Student: The target is a thioredoxin family protein from Alkalibacillus: MSQTETLQSIEEVRAFVAENDHALLFISSQGCSVCSALWPRIQDELETYDNIALGYVDVDEVKEVSGEYLVFTAPITLVFQNQKEVMREDRFIRIEAFSEKMDLMLT

The starting binder is an antibody Fv, numbered sequentially along each chain: VH: QVQLQQPGTELVKPGASVKLSCKASGYTFTKNRMHWVKQRPGQGLEWIGHIRPSYGITNYNEKFKRMATLTVDKSSSTAYMQLSSLTSEDSAVYYCARPIRFKGNAMDYWGQGTSVTVSS VL: EIQMTQTTSSLSASLGDRVTISCRASQDIMNFLNWYQQKPDGTVKLLIYYANRLHSGVPSRFSGSGSGTDYSLTISNLEQEDIATYFCQQTKSSPETFGGGTKLEIK

Where do they meet?

Tutor: The heavy chain faces the target's N-terminal strand, T4 to L7, and a helix carrying E12, A15 and E19. The light chain covers target S36, W39 and Y56, and both chains reach target Q8. All structures and binding changes here are computed, with no experimental confirmation.

Student: Weaker or stronger with light-chain M30F/E96Y?

Tutor: Weaker, by prediction. Light-chain M30 lies against target S36, W39 and Y56, whereas phenylalanine here keeps only Y56. Light-chain Y96 trades a hydrogen bond to target Q8 for packing. Either replacement could be responsible.

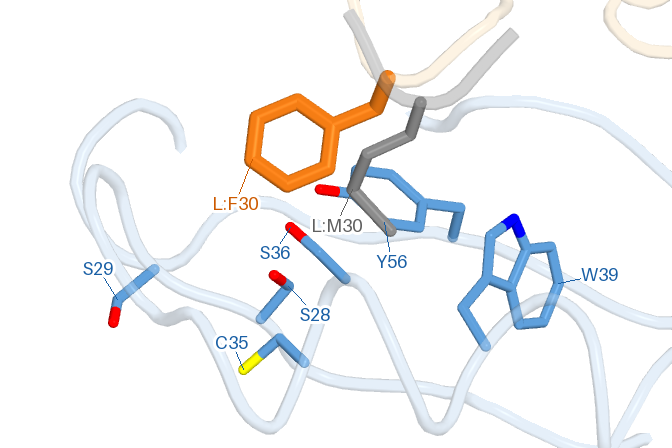
Light-chain M30F near target S36, W39 and Y56, with the old side chain gray, the new orange and target residues blue. Throughout, dashed lines are the polar contacts of just the one model drawn; some don't hold up in repeat predictions, and the text doesn't count them.

Student: Would heavy-chain Y55W with light-chain S94H bind better or worse than the template, our best so far?

Tutor: Much worse, the prediction says. Heavy-chain Y55 rests on target A15 and E19, and light-chain S94 on target Q8. Larger rings may crowd these spots, but the variant has no reliable placement to inspect.

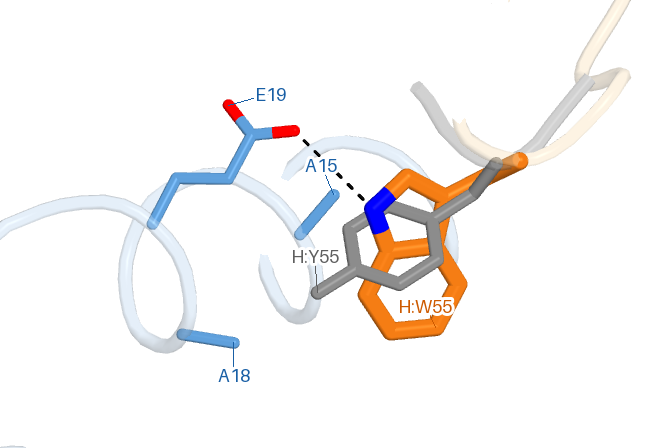
Heavy-chain Y55W near target A15, A18 and E19.

Student: How do you rate light-chain S93H/E96R?

Tutor: Very harmful, as computed. Light-chain S93 only grazes target E61, while arginine reverses the charge of a residue that hydrogen-bonds to target Q8. The complex is too uncertain to show a cause.

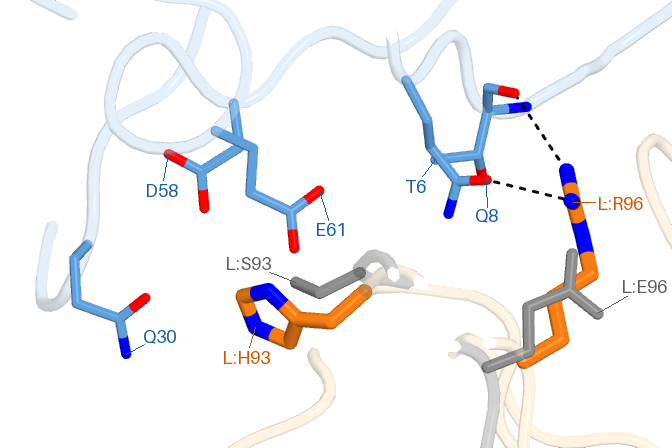
Light-chain S93H/E96R near target Q8, D58 and E61.

Student: Any benefit from heavy-chain R101T?

Tutor: Yes, a predicted benefit, so it enters the template. This CDR-H3 position keeps its backbone hydrogen bond to target T4, and threonine adds packing on target Q3. A compact side chain may fit better beside the strand.

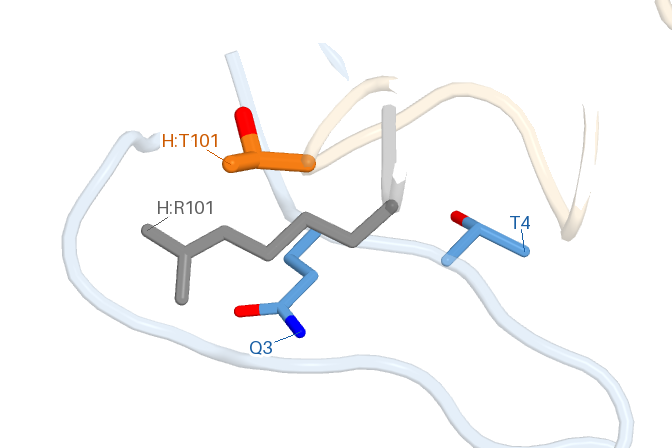
Heavy-chain R101T beside target Q3 and T4.

Student: Does heavy-chain N59Y strengthen, weaken or preserve binding?

Tutor: Weakens, by this estimate. The asparagine's hydrogen bond to target Q8 gives way to ring packing on Q8 and S9. Light-chain T91 and E96 also lose their bonds to that glutamine, suggesting that bulk disturbs a polar network.

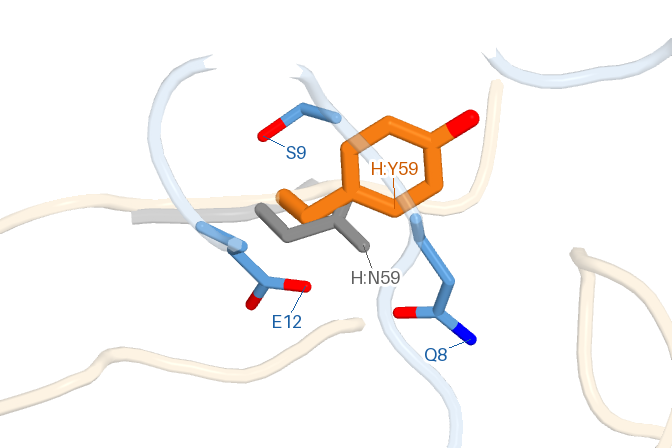
Heavy-chain N59Y near target Q8, S9 and E12.

Student: Does light-chain M30F/S94N reduce binding?

Tutor: No, predicted binding increases, and both are carried forward. This time light-chain F30 covers target C35 as well as S36, W39 and Y56, an aromatic patch that plausibly suits a ring. Light-chain N94 sits against target Q8 as serine did. Neither earns the credit alone.

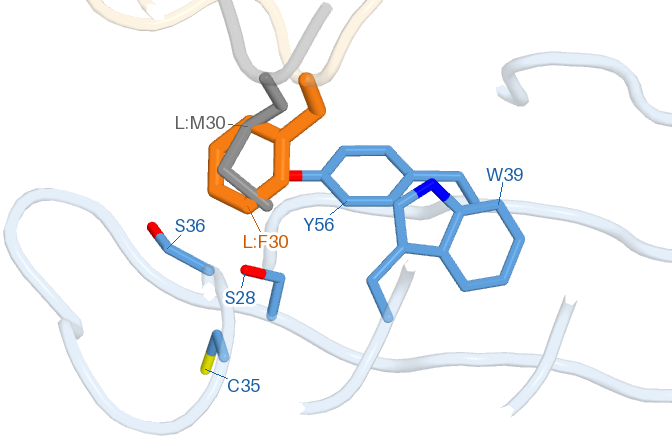
Light-chain M30F near target C35, S36, W39 and Y56.

Student: Weaker or stronger with heavy-chain T101G and light-chain F32Q?

Tutor: Far weaker in the model. Glycine gives up threonine's contacts with target Q3, though its backbone bonds to T4. Light-chain Q32 hydrogen-bonds to target T6 but loses the ring's packing on T4 and W39. The new bonds seem poor compensation for the lost surface.

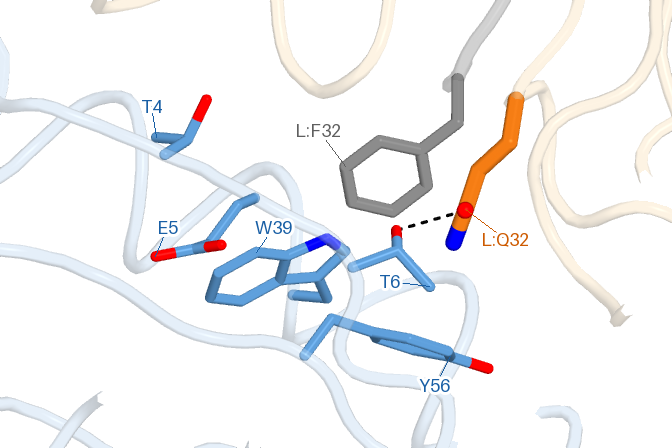
Light-chain F32Q near target T4, T6, W39 and Y56.

Student: Is heavy-chain N59S/G104P better or worse than the template?

Tutor: Much worse; predicted binding drops. Serine still bonds to target Q8 but no longer reaches E12. Proline presses on target T4, which glycine only brushed, and light-chain F30 loses target W39. Stiffening CDR-H3 may shift the fit, although the replacements cannot be separated.

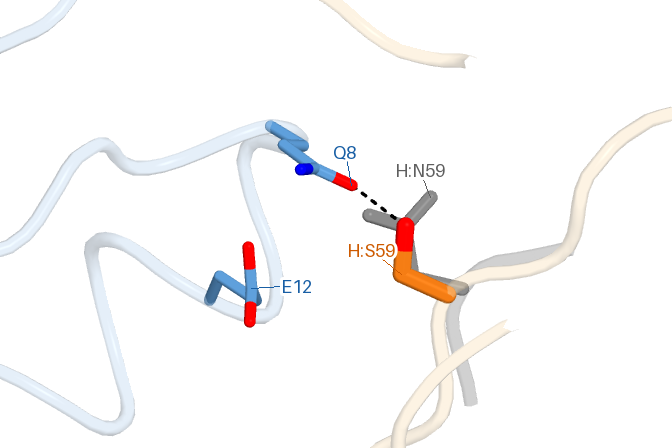
Heavy-chain N59S near target Q8 and E12.

Student: What is your rating of heavy-chain R33K with light-chain Q27I?

Tutor: Neutral, most likely, so the template stands. Lysine preserves the salt bridges to target E5 and E12 and the bond to the T6 backbone, suggesting either positive side chain serves. Isoleucine forfeits a hydrogen bond to target Q30 with no apparent net cost.

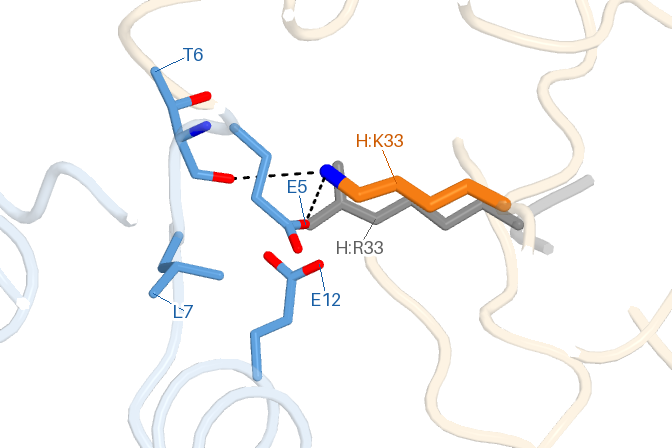
Heavy-chain R33K near target E5, T6 and E12.

Student: Is anything gained from heavy-chain R52F/N105Y?

Tutor: No, the pair is a severe predicted liability, with no dependable bound structure. Phenylalanine cannot replace arginine's salt bridges to target E5 and E19, and tyrosine removes the amide that hydrogen-bonds to target T6. Either loss could matter.

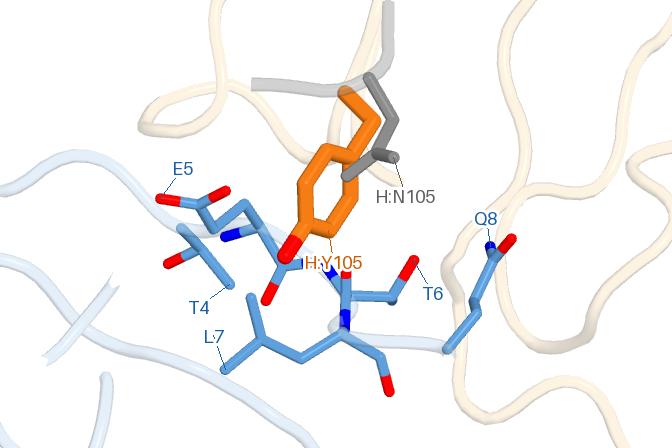
Heavy-chain N105Y near target E5, T6 and Q8, with the variant laid onto the earlier design's pose.

Student: What is your estimate for light-chain E96Y alone?

Tutor: It weakens modelled binding. Tyrosine still touches target Q8 but hydrogen-bonds to T6 instead. Heavy-chain N59 and light-chain T91 lose their bonds to target Q8 too, which may explain the cost in this template.

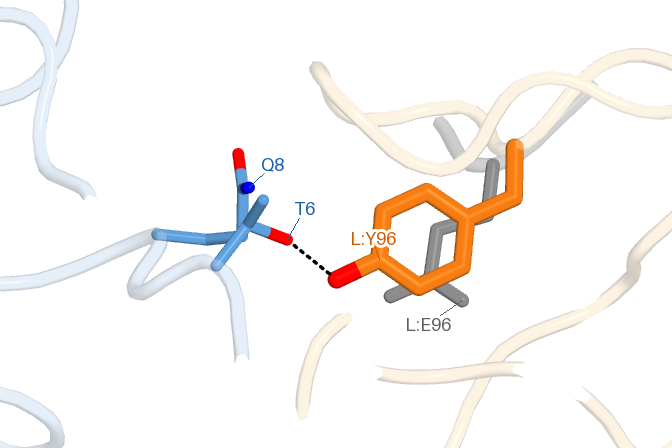
Light-chain E96Y beside target T6 and Q8.

Student: Does light-chain Y49R reduce binding?

Tutor: Yes, sharply, by prediction. This framework tyrosine only skims target M1, and arginine only skims Q3. The contacts do not explain so large a loss.

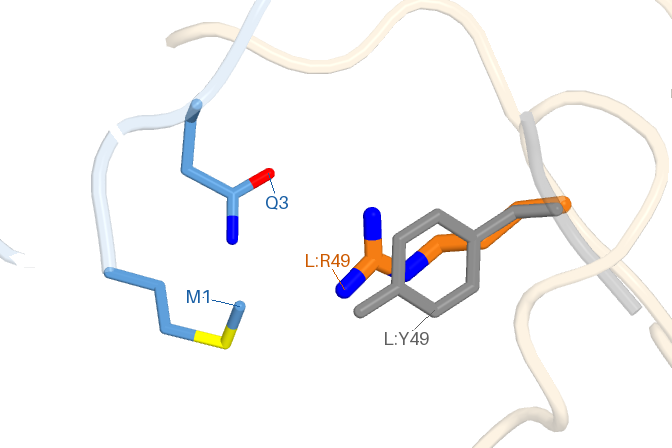
Light-chain Y49R near target M1 and Q3.

Student: Weaker or stronger with heavy-chain P99E/F102G?

Tutor: Stronger, as computed, and this becomes the template. Heavy-chain F102 hardly meets target Q3, whereas glycine makes a backbone hydrogen bond with T4. Neither residue at heavy-chain 99 holds a steady contact. Together they may free CDR-H3 to settle against the strand.

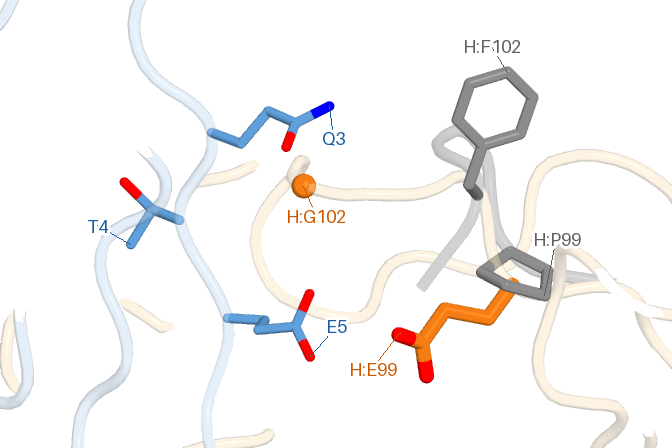
Heavy-chain P99E/F102G near target Q3, T4 and E5, with the old binder laid onto the new pose.

Student: Would heavy-chain Y55N bind better or worse?

Tutor: Neither; predicted binding is about the same, and tyrosine stays. Asparagine gives up most of the packing on target A15 and E19, so that contact appears dispensable.

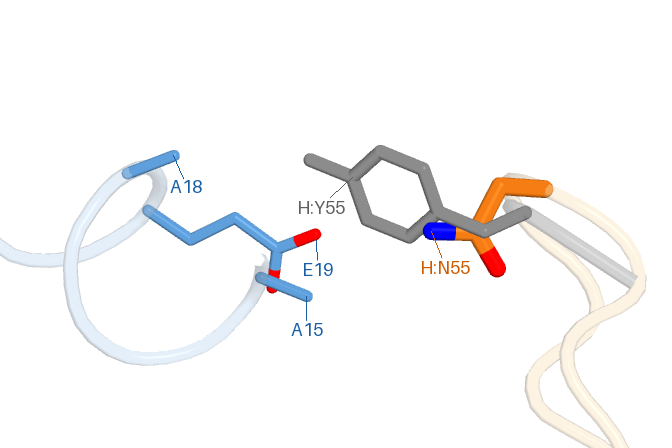
Heavy-chain Y55N near target A15, A18 and E19.

Student: How would you rate light-chain R53H/E96Y?

Tutor: Beneficial, by prediction, and both join the template. Histidine lies against target M1 as arginine did, and light-chain Y49 and Y50 now close on that methionine too. Light-chain Y96 again swaps a bond to target Q8 for packing. It hurt alone earlier, but the template has since changed, so this round cannot assign credit.

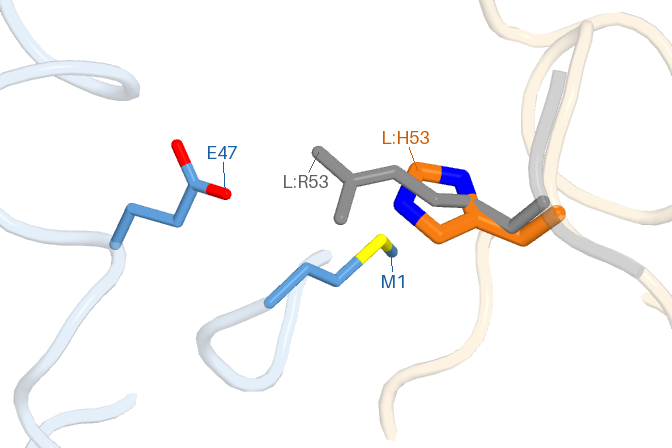
Light-chain R53H near target M1 and E47.

Student: Any benefit from heavy-chain N59G with light-chain F32V?

Tutor: None; the predicted loss is large. Glycine drops the asparagine's hydrogen bond, now to target S9. Light-chain F32 spans target T4, E5, T6, W39 and Y56, while valine only grazes T6 and W39, probably leaving a gap.

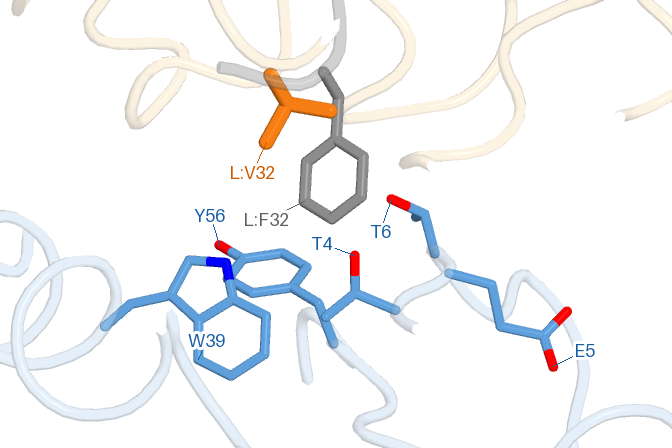
Light-chain F32V near target T4, T6, W39 and Y56.

Student: Does heavy-chain N59V with light-chain F32Y strengthen, weaken or preserve binding?

Tutor: Weakens, by this estimate. Valine trades the bond to target S9 for packing on Q8 and E12. Tyrosine keeps most of the ring's contacts and hydrogen-bonds to target T4 and W39, but light-chain Y50 loses its own bond to that tryptophan. New bonds may simply displace existing ones.

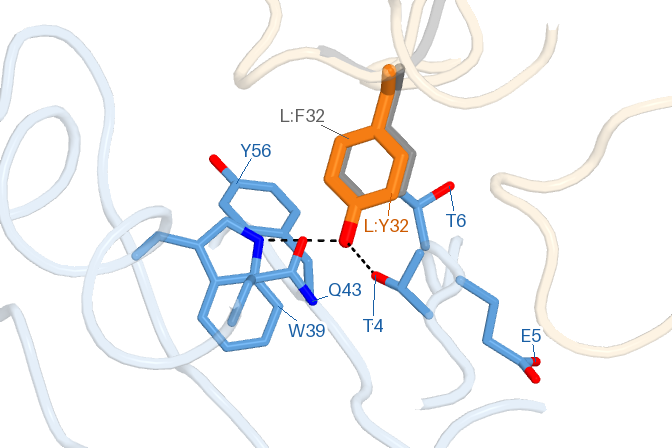
Light-chain F32Y near target T4, W39, Q43 and Y56.

Student: Does light-chain F32V/N94D reduce binding?

Tutor: Yes, greatly, in the prediction, and no trustworthy complex emerges. Valine again removes the broadly packed ring. Light-chain N94 bonds to target Q8 through its backbone, which aspartate could also do, but extra negative charge may be unwelcome on this acidic surface.

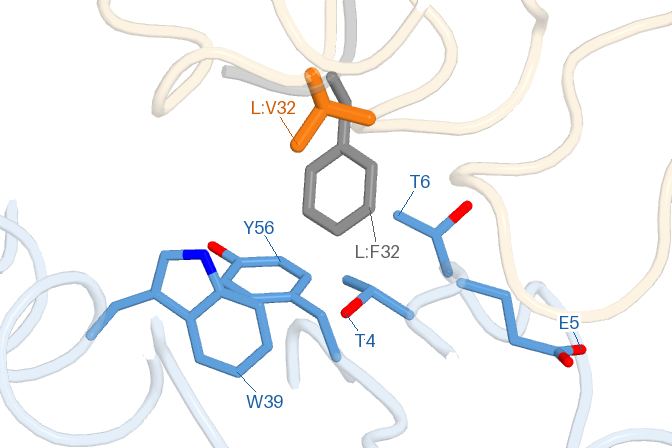
Light-chain F32V near target T6, W39 and Y56, with the variant laid onto the earlier design's pose.

Student: Which design comes out best overall?

Tutor: The one with heavy-chain P99E/R101T/F102G and light-chain M30F/R53H/S94N/E96Y. It is predicted to bind far better than the start, with a confidently modelled interface: VH: QVQLQQPGTELVKPGASVKLSCKASGYTFTKNRMHWVKQRPGQGLEWIGHIRPSYGITNYNEKFKRMATLTVDKSSSTAYMQLSSLTSEDSAVYYCAREITGKGNAMDYWGQGTSVTVSS VL: EIQMTQTTSSLSASLGDRVTISCRASQDIFNFLNWYQQKPDGTVKLLIYYANHLHSGVPSRFSGSGSGTDYSLTISNLEQEDIATYFCQQTKSNPYTFGGGTKLEIK

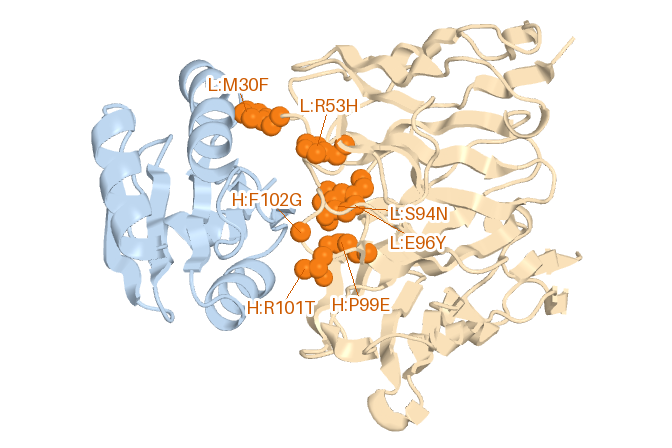
The final complex, target pale blue and binder pale orange, with side chains that differ from the start as orange spheres.

Student: So what does this target want?

Tutor: The predictions favor positive side chains at heavy-chain 33 and 52, facing target E5, E12 and E19. They favor small CDR-H3 residues, with heavy-chain G102 and G104 bonding to the target T4 backbone and heavy-chain N105 to target T6. Light-chain F30 and F32 provide rings for target W39 and Y56, light-chain K92 pairs with target D58 and E61, and light-chain Y49, Y50 and H53 gather around target M1.

Heavy-chain 55 tolerates a smaller residue, and the value of light-chain Y96 appears to depend on context. The predictions discourage tyrosine at heavy-chain 59 and arginine at light-chain 49. Though the evidence comes from paired replacements, they also argue against shrinking light-chain F32, placing proline at heavy-chain 104, or exchanging the polar heavy-chain R52 and N105 for rings.